Nanobody mutations against a DUF4145 domain-containing protein

The site on this DUF4145 domain-containing protein from Pseudomonadota is mostly helical and mixes hydrophobic side chains with charged ones. A nanobody has to cover the greasy surface while leaving the neighboring charges either paired or exposed to water. No experiment stands behind these structures and outcomes; all are predictions.

Target sequence: MTAEQRMQIYLSECALHVTVLDEGLAEARVWMPLSADTSIGKEMLRVFDQIAYRFAKLQDSMGEKVLPLILELAQETVPANATFTEKLNRLERIGAIPAADEWKRFRAIRNALAHEYPDDPELRASAINRFLGGAAKLSTLYKFVKAYVAEHFPDVDCKDEQKPGYPTG

Starting nanobody: EVQLQASGGGLVQPGGSLRLSCAASGITSRKNTMSWYRQAPGKQREVVATILSNGFTYYQDSVEGRFTISRDMAKNTVYLQMNSLKPEDTAVYFCNAIEKKRGIDPYWGQGTQVTVSS

Backbone model:
Amino acid sequence: MTAEQRMQIYLSECALHVTVLDEGLAEARVWMPLSADTSIGKEMLRVFDQIAYRFAKLQDSMGEKVLPLILELAQETVPANATFTEKLNRLERIGAIPAADEWKRFRAIRNALAHEYPDDPELRASAINRFLGGAAKLSTLYKFVKAYVAEHFPDVDCKDEQKPGYPTG
Amino acid sequence: EVQLQASGGGLVQPGGSLRLSCAASGITSRKNTMSWYRQAPGKQREVVATILSNGFTYYQDSVEGRFTISRDMAKNTVYLQMNSLKPEDTAVYFCNAIEKKRGIDPYWGQGTQVTVSS
């Protein structure tokens, strides 16, 4: 399987996560911003949990699959022992991600989810608002990366709805 | 040879506006990425906004909603419309272009000073 074919598969996997993530964010928008007075009901928790799950899945797929494969497609040589931070800096240098430091913030947001429920309602609301904002930024970053791949690697088929044997119009 | 020429900086009061432009010459691929970066005294250079040739845009959080990046593909020129300027926007602004030919090659222009002072 070529690197271009692998990238098509990886972007399609990410798109499934992004679709559900964006649906969840749209649902959550009617509650935002949360305040200390906001009662967090069962329906809200289900939406937040779905966003968190898809955020983590999208971040994992991008960090483990899409982003490293861009370096391969661009013929960027990295040492076998290169840290992920070194790979992010290379990706920023070639324009594949706008800011390596933004990726670190996504990781911090994901890690903070385990401590999402402080006793103080104001701190809780603030933490959820930051998480939802970070999830929206990750969705935007994925779309940037997909657009970058389409622009710089035209042999990658970036259309997610394409199926074998069906003509498209 | 790719050459980038940034202009449009100046001194403005808080709440004011500026429009930066960066004309690029020598770019041969229509598939290129253009960005604005800034560097304040004693700070690291940071991305402000990026635009792909297909029109997709990206903004740093601190400028989103206030700044708009755009481009004129026919002129190979990128613009940064800067509204609601704040003192923390004071920096030298640089344009950058990334073009794929055999590899992916970044090119940098000279900076233009933006000063926001009351």
């Amino acid at each position: 399987m070529t690197a271009e074919q692998r990238m098509q598969i990886y972007l399609s996997e990410c798109a499934l996560h992004v679709t559900v993530l964006d649906e969840g964010l749209a649902e959550a928008r009617v509650w935002m911003p949360l305040s200390a007075d906001t009662s967090i009901g069962k329906e809200m928790l289900r939406v937040f949990d779905q966003i968190a799950y898809r955020f983590a899945k999208l971040q994992d797929s991008m960090g483990e699959k899409v982003l490293p494969l861009i370096l391969e497609l661009a013929q960027e040589t990295v040492p076998a022992n290169a840290t992920f931070t070194e790979k992010l800096n290379r990706l920023e240098r070639i324009g594949a991600i706008p800011a390596a430091d933004e990726w670190k913030r996504f990781r911090a947001i994901r890690n903070a989810l385990a401590h999402e429920y402080p006793d103080d309602p104001e701190l809780r609301a603030s933490a959820i608002n930051r998480f939802l904002g970070g999830a929206a930024k990750l969705s935007t970053l994925y779309k940037f990366v997909k657009a970058y791949v389409a622009e710089h690697f035209p042999d990658v088929d970036c259309k997610d709805e394409q199926k074998p044997g069906y003509p498209t119009g | 040879e790719v050459q980038l020429q940034a202009s449009g900086g100046g001194l403005v009061q808080p709440g004011g506006s500026l429009r930066l432009s960066c004309a690029a010459s020598g770019i041969t691929s229509r598939k290129n990425t253009m960005s604005w970066y800034r560097q304040a005294p004693g700070k690291q250079r940071e991305v402000v906004a990026t635009i792909l040739s297909n029109g997709f845009t990206y903004y740093q959080d601190s400028v989103e909603g206030r700044f708009t990046i755009s481009r004129d593909m026919a002129k190979n020129t990128v613009y940064l419309q800067m509204n609601s300027l704040k003192p923390e926007d004071t920096a030298v602004y640089f344009c950058n272009a990334i073009e794929k030919k055999r590899g992916i090659d970044p090119y940098w222009g000279q900076g233009t000073q933006v000063t926001v002072s009351s």

Numbering is sequential along each chain, with no antibody scheme applied. All mutations are in the nanobody, and each candidate is built on and compared with the current lead, initially the starting sequence.

K31N + F56W ranks far worse. In the lead, K31 in CDR1 rests against target E151, and F56 in CDR2 covers target K143, F144 and A147. The mutant cannot be placed reliably on the target. The larger indole may fit poorly against that helix, but either mutation could be responsible.

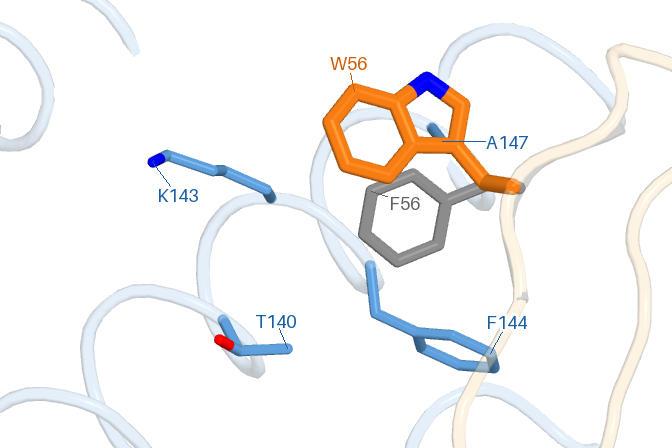
F56W beside target K143, F144 and A147, with the old side chain gray, the new one orange and target residues blue. Dashes in these pictures mark polar contacts in a single prediction; some don't hold up in repeat predictions, and the text doesn't count them.

L52Y + Y59H, both in CDR2, is predicted to diminish binding sharply. L52 lies against target F144 and A147, whereas tyrosine leaves F144 and reaches Y148 and E151. H59 loses the backbone hydrogen bond that Y59 makes to target K137. The whole nanobody shifts, perhaps to accommodate the bulkier ring at 52.

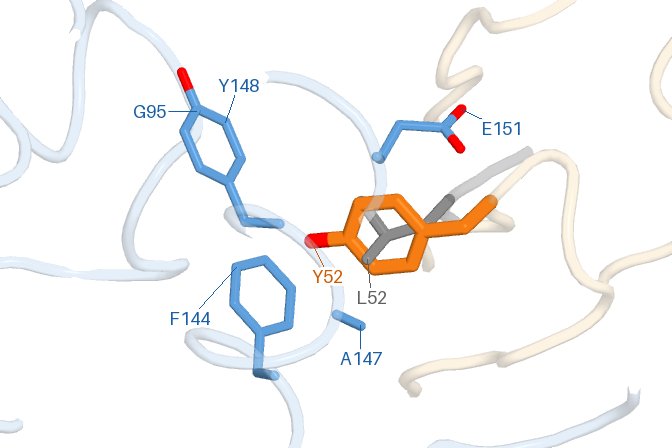
L52Y with target F144, A147, Y148 and E151.

With P106W in CDR3, predicted affinity falls. Proline only grazes target R93, while tryptophan packs against it, but nanobody T33 loses its hydrogen bond to target E151. The added contact apparently does not pay for the disturbance elsewhere.

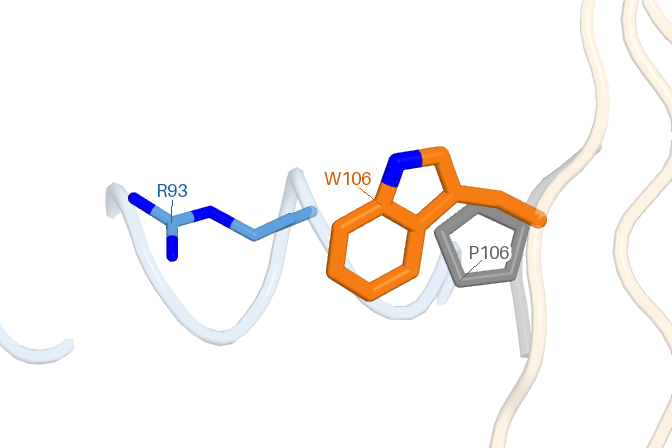
P106W next to target R93.

S53G + Y58H in CDR2 scores below the lead. Glycine gives up the hydrogen bonds from S53 to target E151, and nanobody N32 and T33 lose theirs too. H58 keeps the tyrosine's bond to target E102 and its packing on P98 and F144, but no longer reaches T140. Both losses could contribute.

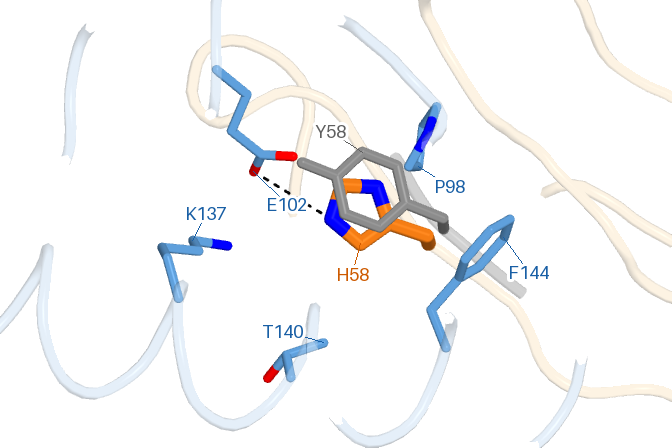
Y58H among target P98, E102, T140 and F144.

K31L is predicted to boost binding and becomes the current lead. Leucine drops the lysine's contact with target E151 and finds no lasting partner. Meanwhile, nanobody N32 trades a backbone hydrogen bond for packing on target E151 and H152, and P106 settles against target R93. The benefit seems indirect, possibly arising from how CDR1 sits.

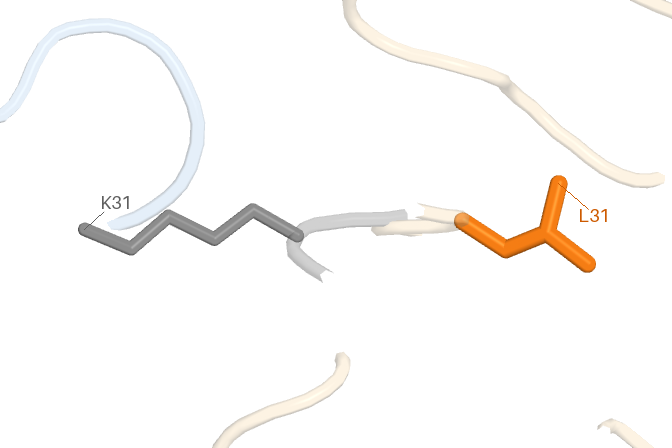
K31L, with the old nanobody overlaid on the new pose and no target residue near enough to draw.

Y58W ranks worse. Both rings pack on target P98 and F144 and hydrogen-bond to E102, but tryptophan exchanges contacts with K137 and T140 for packing on A99 and E102. Nanobody F56 also slides from target A147 toward T140, suggesting that the indole displaces its neighbors in this setting.

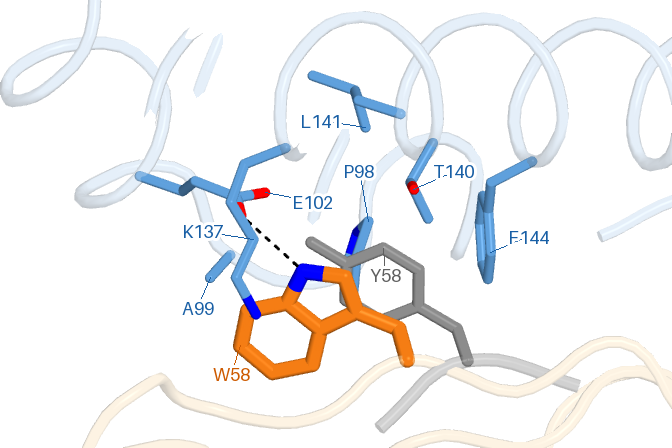
Y58W with target P98, A99, E102, K137, T140 and F144.

Y58L + I104F lowers predicted affinity. L58 retains only target P98 and F144, and its side chain cannot hydrogen-bond to E102. In CDR3, F104 keeps the isoleucine's contacts with target A74, I94, H152 and F153 and adds Y148. However, nanobody D105 now approaches target E76, a like charge. The lost bond and this repulsion may outweigh the extra packing.

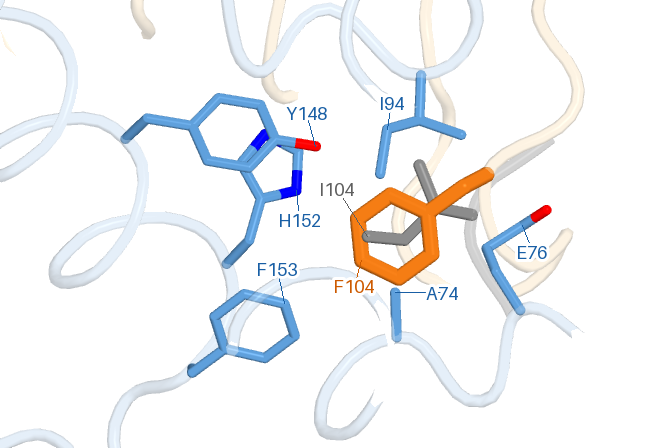
I104F among target A74, E76, I94, Y148, H152 and F153.

N54G + I104V scores above the lead and replaces it, with K31L retained. N54 in CDR2 only brushes target A147 and E151, whereas G54 makes a backbone hydrogen bond to E151, plausibly because glycine allows conformations that other residues resist. The shorter V104 loses the isoleucine's packing, but nanobody D105 gains a salt bridge to target R93, and framework Y37 bonds to target E92. Neither mutation can be credited alone.

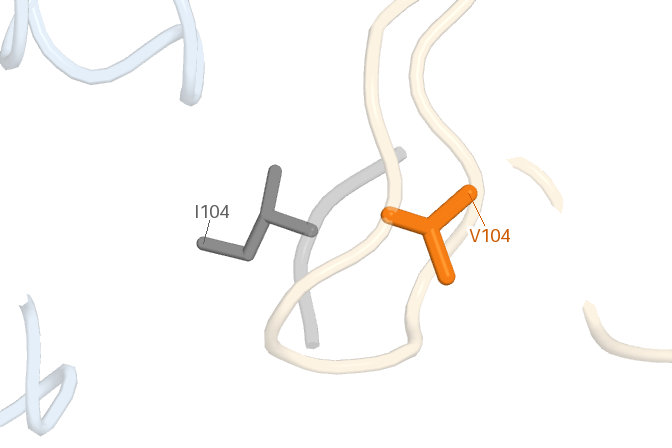
I104V, with the old nanobody overlaid on the new pose and no target residue within drawing range.

Predicted affinity falls steeply with L52V + S53R, and no dependable pose emerges. In the lead, L52 spans target F144, A147, Y148 and E151, while S53 hydrogen-bonds to E151. Valine may be too short for that surface, and arginine too bulky despite its complementary charge.

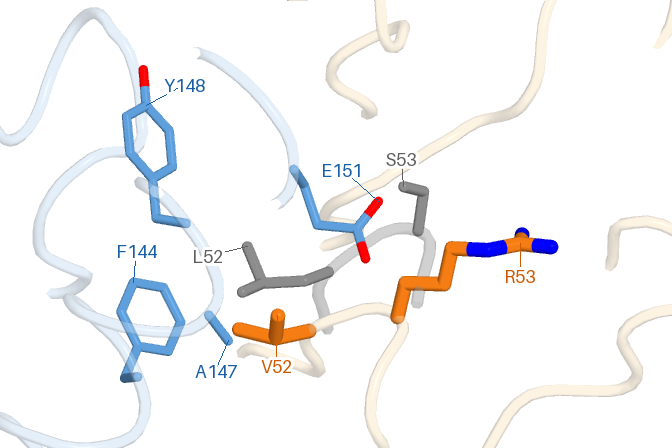
L52V + S53R near target F144, A147, Y148 and E151.

N32G + F56G scores far below the lead. N32 in CDR1 packs against and hydrogen-bonds to target H152, while F56 covers target K143, F144 and A147. The glycines barely reach H152 and F144, respectively. Removing both side chains probably exposes the helix face and loosens the loops.

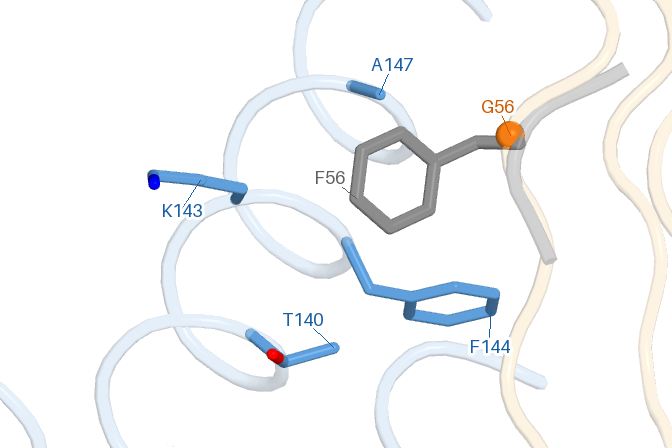
F56G opposite target K143, F144 and A147.

Y58T is predicted to diminish binding greatly. Tyrosine here contacts target P98, E102, K137, T140, L141 and F144, with a hydrogen bond to E102. Threonine holds only P98 and F144. Although it also has a hydroxyl, it appears too short to fill the space or reach the glutamate.

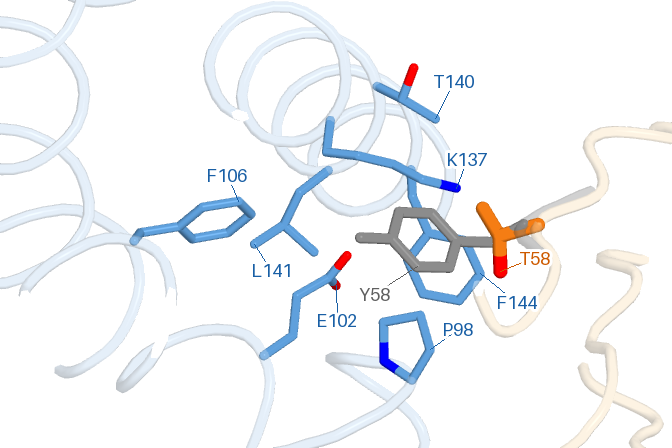
Y58T with target P98, E102, K137, T140, L141 and F144.

With Y58W + P106H, predicted affinity rises, and both mutations join the current lead. W58 packs on target P98, A99, E102 and F144 and preserves the bond to E102. H106 keeps the proline's packing on target R93 and adds a hydrogen bond to its backbone, while nanobody V104 now meets target I94. Since Y58W alone ranks worse in an earlier lead, the gain may come from histidine, the changed background or their combination.

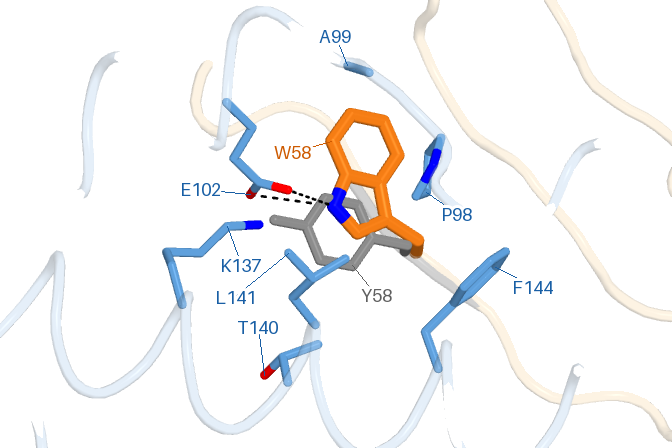
Y58W among target P98, A99, E102 and F144.

G54P + I98S ranks much worse. Proline, rigid and lacking an amide hydrogen, loses the backbone bond from G54 to target E151. In CDR3, S98 still touches target I94 but offers less hydrophobic surface than isoleucine. Nanobody F56 and W58 both lose contact with target F144, which suggests that CDR2 sits less well.

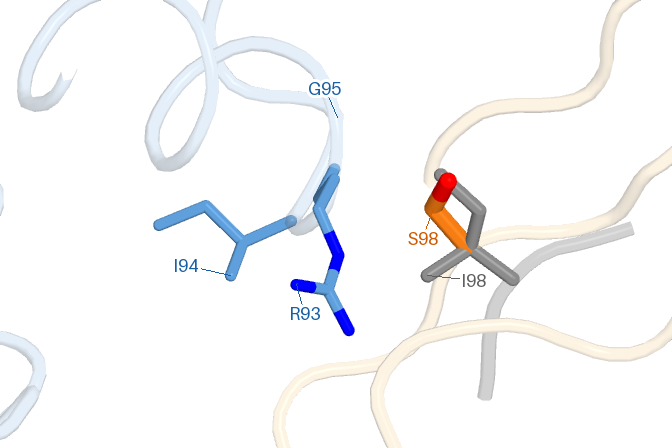
I98S beside target R93, I94 and G95.

S53H + H106E leaves predicted affinity about level, so the lead stays. H53 loses the serine's hydrogen bonds to target E151, and E106 lets go of target R93 despite their opposite charges. Nanobody K100 gains a bond to the backbone of target A74, but the contacts do not fully explain why the losses are tolerated.

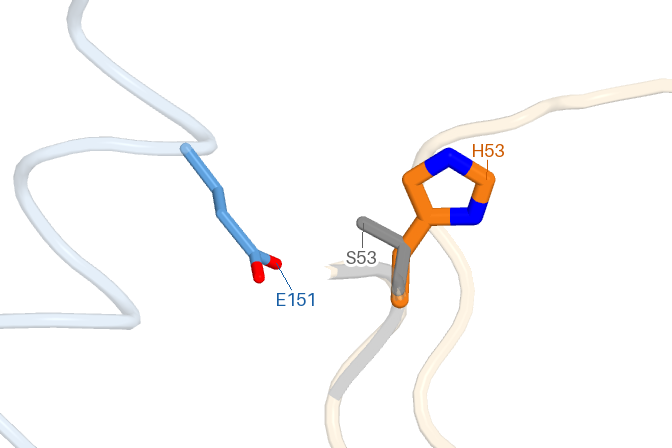
S53H next to target E151.

G55L + I98T scores well below the lead, a large drop. G55 in CDR2 only skims target E151, and leucine makes no stable contact. T98 still meets target I94, but the pose moves. Nanobody R30 gains a salt bridge to target E151, while G54 loses its bond there and W58 leaves target F144. The turn may need glycine at 55, though the more polar residue at 98 could also matter.

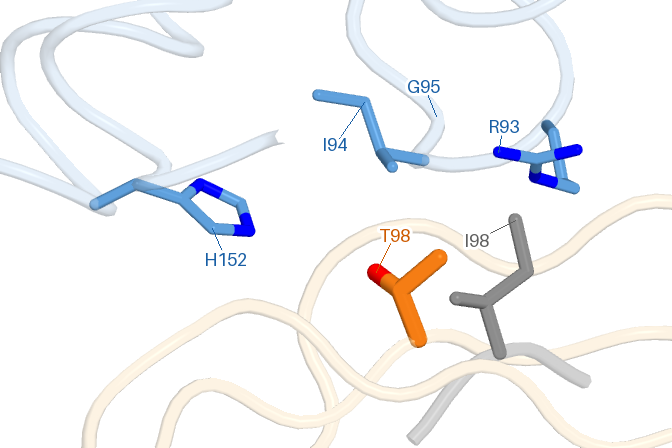
I98T with target R93, I94, G95 and H152.

G55Y + W58F is predicted to diminish binding severely, with no credible pose. Tyrosine replaces a glycine that hardly contacts the target and may strain the turn. Phenylalanine remains aromatic but cannot make the tryptophan's hydrogen bond to target E102. Their separate effects are unknown.

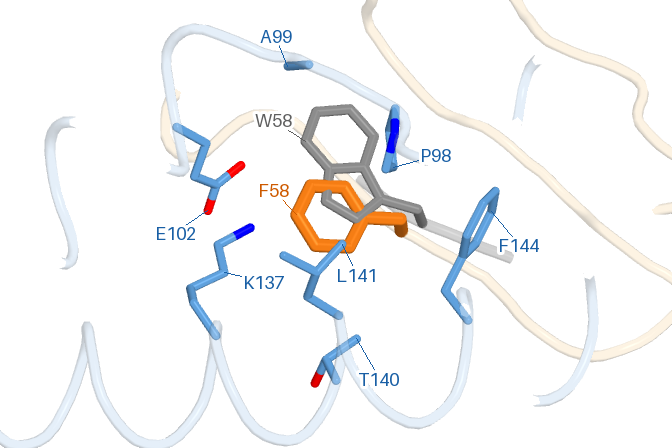
W58F near target P98, A99, E102 and F144.

The best design overall carries K31L + N54G + Y58W + I104V + P106H. It ranks far better than the start and has a confidently predicted interface.

Final nanobody: EVQLQASGGGLVQPGGSLRLSCAASGITSRLNTMSWYRQAPGKQREVVATILSGGFTWYQDSVEGRFTISRDMAKNTVYLQMNSLKPEDTAVYFCNAIEKKRGVDHYWGQGTQVTVSS

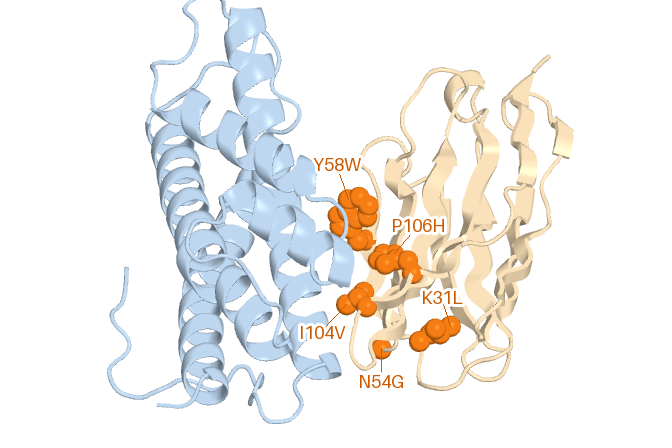
The final complex, with the target pale blue, the nanobody pale orange and mutated side chains as orange spheres.

The predictions favor an interface centered on CDR2, with nanobody T50, L52 and F56 packing around target F144 and A147. Position 58 suits a large aromatic that covers target P98 and F144 and hydrogen-bonds to E102: tyrosine or, in the right background, tryptophan. Glycines at 54 and 55 appear to help the loop meet target E151. S53 also bonds there, although its bonds can be dispensable. Nanobody Y59, D61 and E64 engage target K137, and N32 rests on target H152. In CDR3, aliphatic I98 and V104 cover target I94, while H106 offers a useful-looking but apparently optional contact with target R93. Leucine is preferred to lysine at 31.

The substitutions to avoid are a short side chain at 58 and, in the backgrounds tried, tryptophan at 106. On the weaker evidence of paired mutations, the predictions also disfavor resizing L52 or F56, putting proline at 54 or bulk at 55, and making 98 small and polar.